The starting design is a nanobody that sits against a largely helical surface of a bacterial DUF433 domain-containing protein.

Target: MAVAVQKMKVHPYIVKHKGVCGGRSIIDGTRIPVWSLIKWYKLGMSLEDIIRDFPQLPPSHIHDAFSYYYDHQEEIESDIQENDNESYFRKMINEKVVS

Starting nanobody: QVQLQESGGGLVQAGGSLRLSCAASGRTFSTYDMGWFRQAPGKEREFVAAVMWRVGKTYNADSVKGRFTISRDNAKNTVSLQMNSLKPEDTAVYYCAAFRLRPGPPASDVYWGQGTQVTVSS

A model of the two together, with the target as the first chain:
């Protein structure tokens, strides 16, 4: 008698909260949206670089965000497209460089 | 420790062109994003253009899109801003900056040049 293996797609560190990042997927306990981490990766940051930039987070949380992306690519690509623009970049520059 | 020095500013007639250059010293320059910012009298410093270190992607402020082109030469540790179709509104002190744009907290290692004046007469 063969034992059936049921696969489960579980992302224990990724949540959605009403009123946080427009309800987009975030790392639990933070305001860090999954789409933003993927955007930085697409801008050339390695996964290791991203982990280094969030030393307060266990690497498992960052890895879970990437796993979530690959299971939900249409959602996260849509989020990136809505937010990967010059207006967003200008806002980040003003917050991180000019102020 | 990055030290930045701008050059190429000056007086130019509307419709003209200028090319700004920014020389950086320090061996860590090659891992920084680079940008140009400007400040007109009585106004806040504003973003003009940036070029990302890793993939070379560029960003321009809407007000200069299609007129200004940022480029970098890592071998010479320079970043340049080609400014075409200049308008009187472009009159400002232009600053070169080196920074690391990243998802974490605000960058603490932003380096600024001393600035170069660009004056566009009508």

All structures and changes in binding described here come from computation, not experiment. Numbering runs sequentially along each chain, without an antibody scheme.

The nanobody's CDR3 places L101 and P103 around target W40, while its R102 pairs with target D53. CDR2 reaches target L43, M45 and F89. Framework residues F37, F47 and W112 together cover target I93, V97 and V98, and framework D62 and K65 form salt bridges with target R90 and E86.

The first variant combines two nanobody swaps, Y59R in CDR2 and V110P in CDR3. Y59 rests on target F89, and V110 on target V97. The pair underperforms in silico. No reliable pose emerges, and neither swap can be singled out.

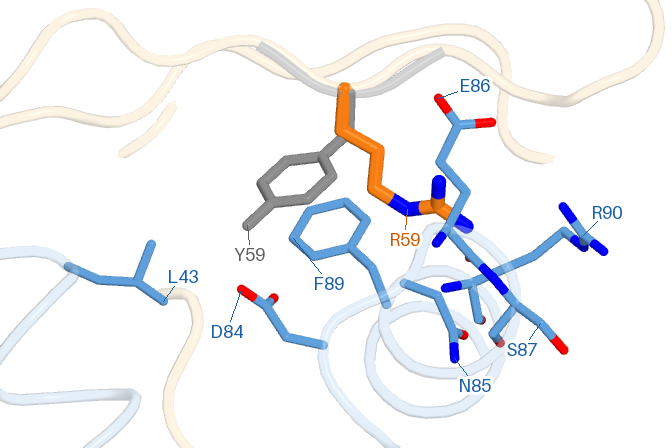
Y59R is overlaid on the earlier pose near target E86, F89 and R90, with the old side chain gray, the new one orange and target residues blue. In every panel, a dashed line is a polar contact in that particular model; some don't hold up in repeat predictions, and the text doesn't count them.

R102P and P103G replace the arginine paired with target D53 and the proline touching target W40, M45 and F54. They are predicted to destabilize the complex. The binding mode is uncertain; lost charge or an altered loop shape could be responsible.

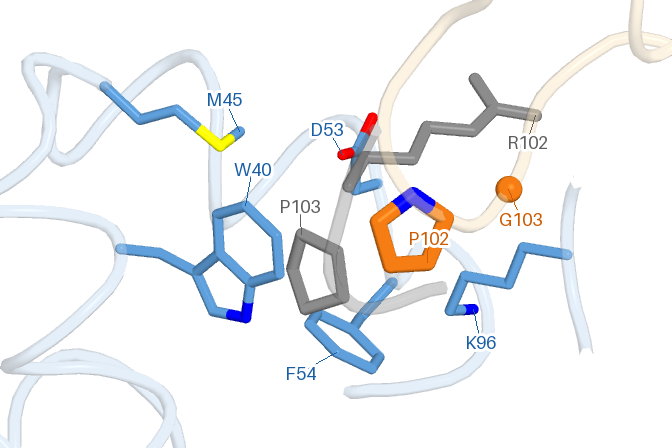
R102P and P103G are overlaid on the earlier pose beside target W40, D53 and F54.

Y59V alone replaces the tyrosine lying against target F89. It outperforms the start by a wide margin in silico and becomes the working design. The valine touches target R90 instead, and binder R54 loses its packing against target G44. A smaller, nonaromatic side chain probably fits more easily against this helix.

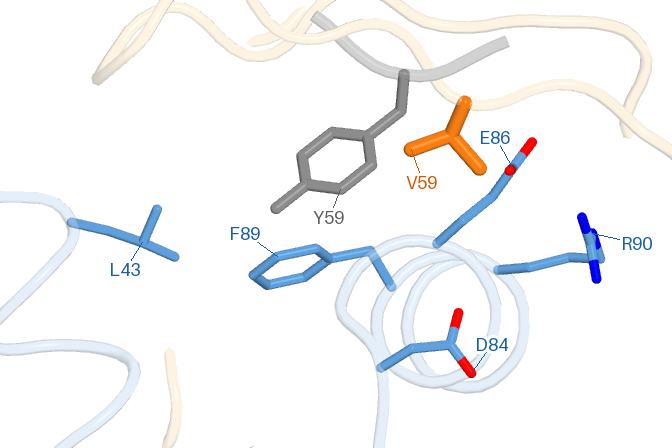
Y59V is shown with target E86, F89 and R90.

P105I changes a CDR3 proline that only grazes target D53. The swap is predicted to destabilize the complex severely. With no dependable pose, contacts cannot explain this, though the loop may not accommodate a bulky, branched residue here.

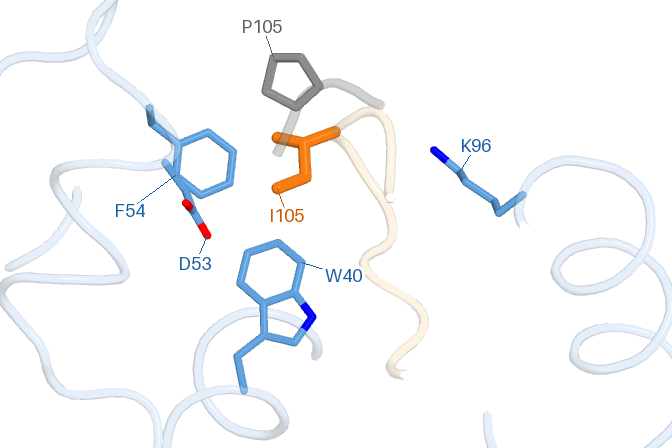
P105I is shown near target W40, D53 and K96.

V59L comes next, with S108A in CDR3. V59 touches target R90, while S108 has no lasting contact. This variant outperforms in silico, and both swaps enter the working design. The leucine meets target E86 and F89, and binder V55 also gains contact with that phenylalanine. Leucine's longer reach may help, although its effect is not separated from that of S108A.

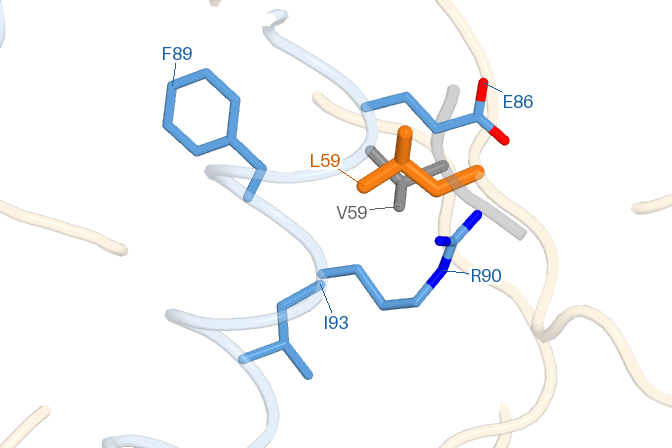
V59L is shown beside target E86, F89 and R90.

T31D, V55D and P105G alter all three CDRs. T31 has no steady partner, V55 lies against target L43 and F89, and P105 brushes target D53, Q56 and K96. Together the swaps are predicted to stabilize the complex, and all are carried forward. D31 still lacks a partner, D55 keeps only target L43, and the G105 backbone hydrogen-bonds to target K96, replacing a bond from binder G104. Glycine may let the loop settle more comfortably, but no single swap can take the credit.

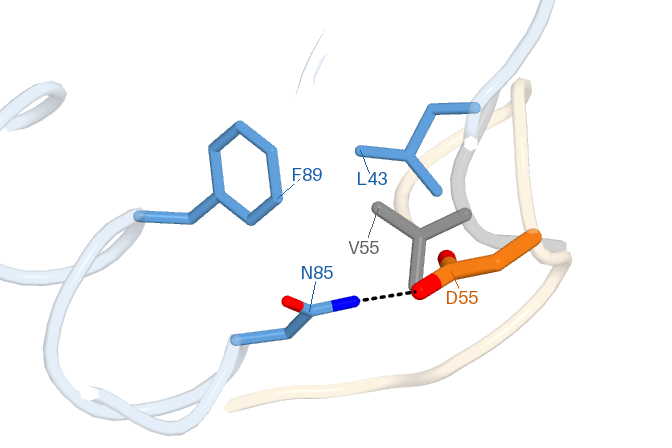
V55D is shown with target L43, N85 and F89.

L101F enlarges the CDR3 leucine lodged among target W40, F89 and I93. It underperforms the working design in silico. The ring adds target M92, K96 and V97 to those contacts, but binder F47 and L59 lose target R90, and binder P103 loses its bond to target K96. The extra bulk seems to unsettle the rest of the interface.

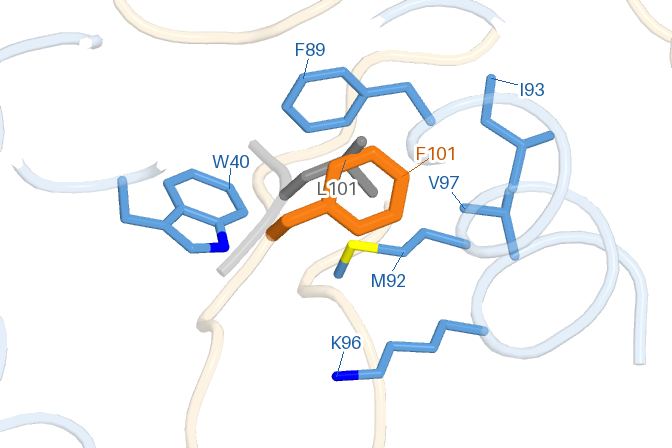
L101F is shown among target W40, F89, M92 and I93.

P103A replaces a proline that touches target W40, M45, D53 and F54 and bonds through its backbone to target K96. Predicted binding is essentially unchanged, and the working design keeps proline. Alanine gives up target M45, retains the other packing partners and moves its backbone bond to target D53, which suggests that the ring is dispensable.

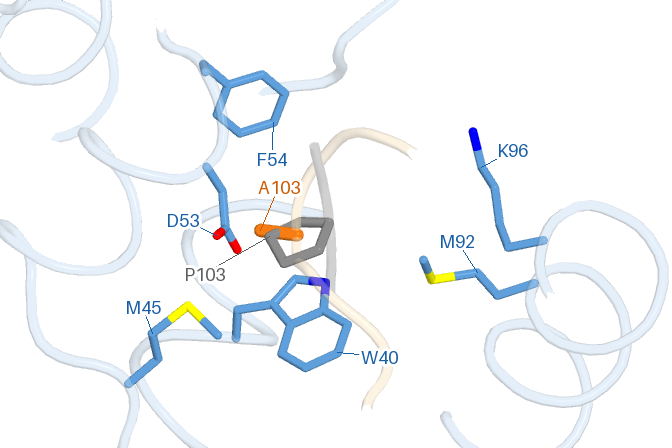
P103A is shown with target W40, M45, D53 and F54.

The same P103A swap is then paired with L59Y, replacing the leucine against target F89 and R90. This variant underperforms badly in silico. The alanine behaves as before, while the tyrosine hydrogen-bonds to target D84 and touches target E86 and F89; binder N60 loses its backbone bond to target R90. Since P103A alone is neutral, the tyrosine is the likely cause, despite its new hydrogen bond.

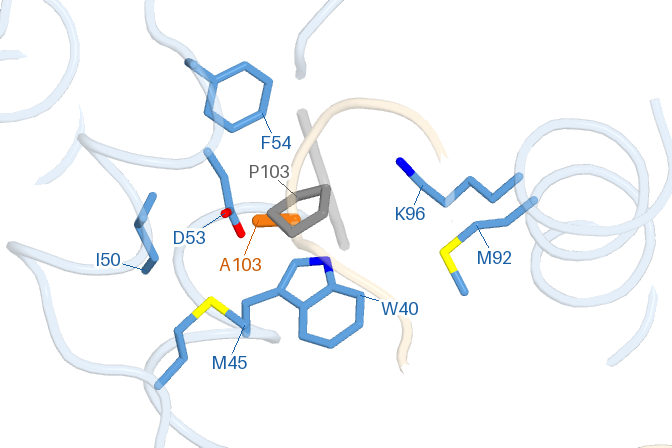
P103A is shown near target W40, I50, D53 and F54.

L59M puts methionine at the same contact with target F89 and R90. It performs about level with the working design in silico, so leucine stays. Methionine keeps both partners and adds target E86. Its flexible chain apparently adapts where a tyrosine ring does not.

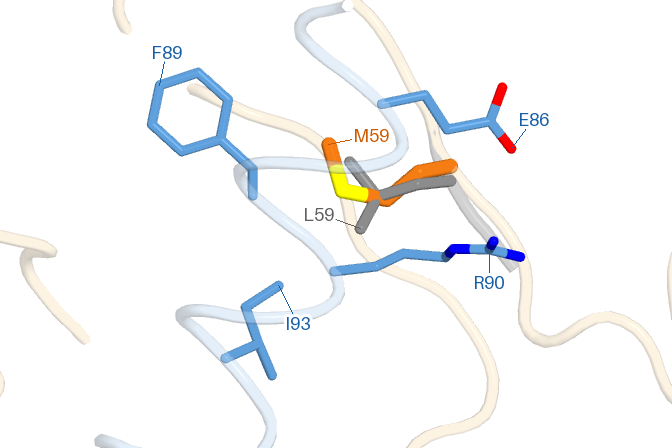
L59M is shown beside target E86, F89, R90 and I93.

Another variant combines R54N, L59Y and P103G. In CDR2, R54 lies across target W40, L43 and M45 and hydrogen-bonds to that leucine's backbone; L59 touches target F89 and R90, and P103 the patch around target W40. A large destabilization is predicted, with no trustworthy pose. The tyrosine is already suspect, but the other swaps may contribute.

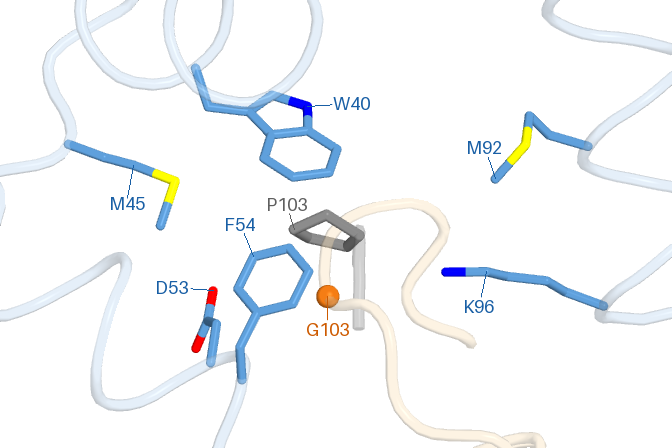
P103G is shown with target W40, M45, D53 and F54.

L101W puts tryptophan in place of the leucine touching target W40, F89 and I93. In silico, it underperforms by a long way. Its placement is unresolved, but crowding would be consistent with the milder loss from phenylalanine.

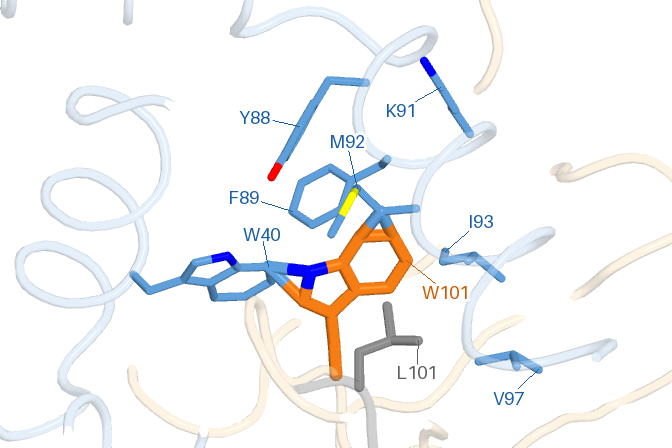
L101W is shown among target W40, F89, M92 and I93.

L101Q offers the same three target residues a polar side chain of roughly leucine's size. It is predicted to destabilize the complex greatly, and no clear pose results. Burying an amide in this nonpolar site is probably costly.

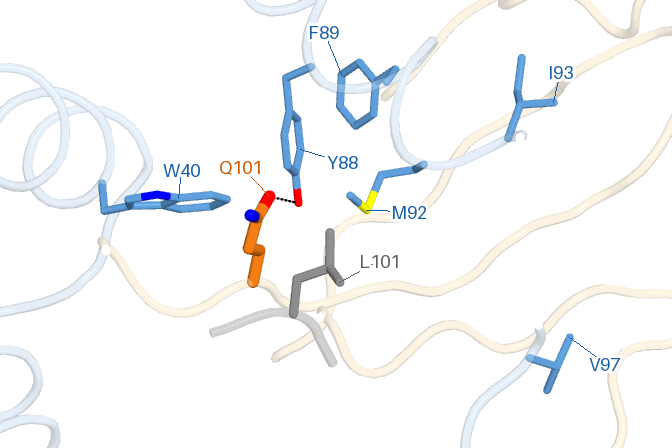
L101Q is shown near target W40, F89 and I93.

L59V and L101G shorten two leucines, the first against target F89 and R90, the second against target W40, F89 and I93. The combination underperforms sharply in silico and has no settled binding mode. Removing the side chain at 101 is the likelier cause, since valine at 59 served an earlier working design, though the two are not separated here.

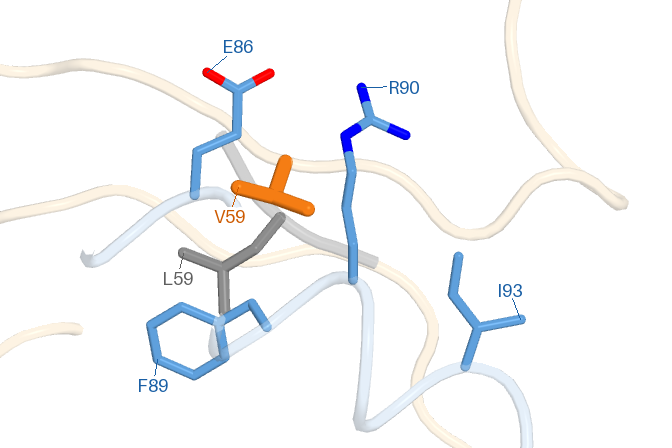
L59V is shown with target E86, F89 and R90.

M52Y, R102L and P103G arrive together. M52 in CDR2 touches target F89, R102 pairs with target D53, and P103 covers target W40 and its neighbors. The complex is predicted to be strongly destabilized. Y52 finds no steady partner, L102 moves onto target W40, L43, M45 and F89, and G103 keeps only a backbone bond to target K96. The new nonpolar contacts apparently cannot make up for the lost salt bridge and packing.

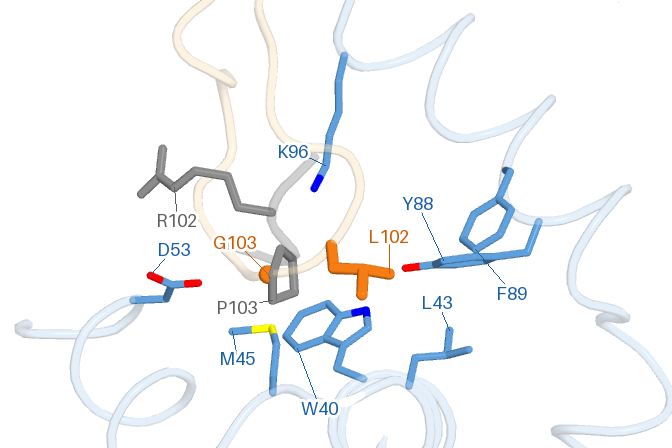
R102L and P103G are shown with target W40, L43, D53 and K96.

D55E and R102E change the aspartate against target L43 and the arginine paired with target D53. This variant underperforms heavily in silico. E55 keeps the same contact, whereas E102 retains a backbone bond to target K96 but sets a negative charge beside target D53. Repulsion there is a plausible cause, although D55E is not tested alone.

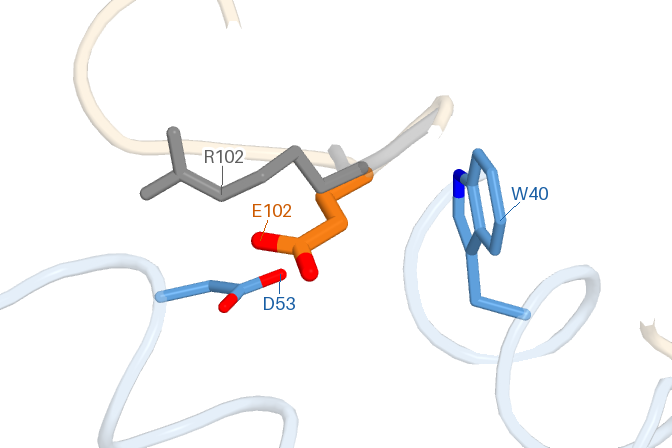
R102E is shown beside target W40 and D53.

The best design overall carries T31D, V55D, Y59L, P105G and S108A. It far outperforms the start in silico, and its interface is modelled with confidence.

Final nanobody: QVQLQESGGGLVQAGGSLRLSCAASGRTFSDYDMGWFRQAPGKEREFVAAVMWRDGKTLNADSVKGRFTISRDNAKNTVSLQMNSLKPEDTAVYYCAAFRLRPGGPAADVYWGQGTQVTVSS

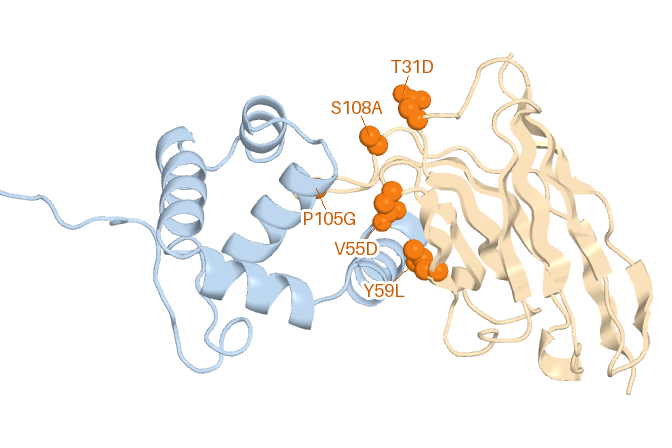
The whole final complex is shown with the target pale blue, the binder pale orange and side chains that differ from the start as orange spheres.

The predictions favor a binder that covers this target's nonpolar surface with closely fitted side chains. Binder position 101 prefers leucine against target W40, F89 and I93. Position 59 suits leucine or methionine beside target F89 and R90. Arginine at 102 complements target D53, although it is only ever replaced alongside other swaps. Proline or alanine serves at 103, and glycine at 105 belongs to a favorable combination. Binder R54 near target L43, and binder F37, F47, F99 and W112 over target I93 and V97, also carry the modelled interface, but their preferences are largely untested.

The predictions argue against aromatic residues or glutamine at 101, tyrosine at 59 and isoleucine at 105. Less directly, they discourage glycine at 101 or 103 and a negative charge facing target D53. Added contacts alone are a poor guide, because a larger side chain can gain neighbors while predicted binding falls.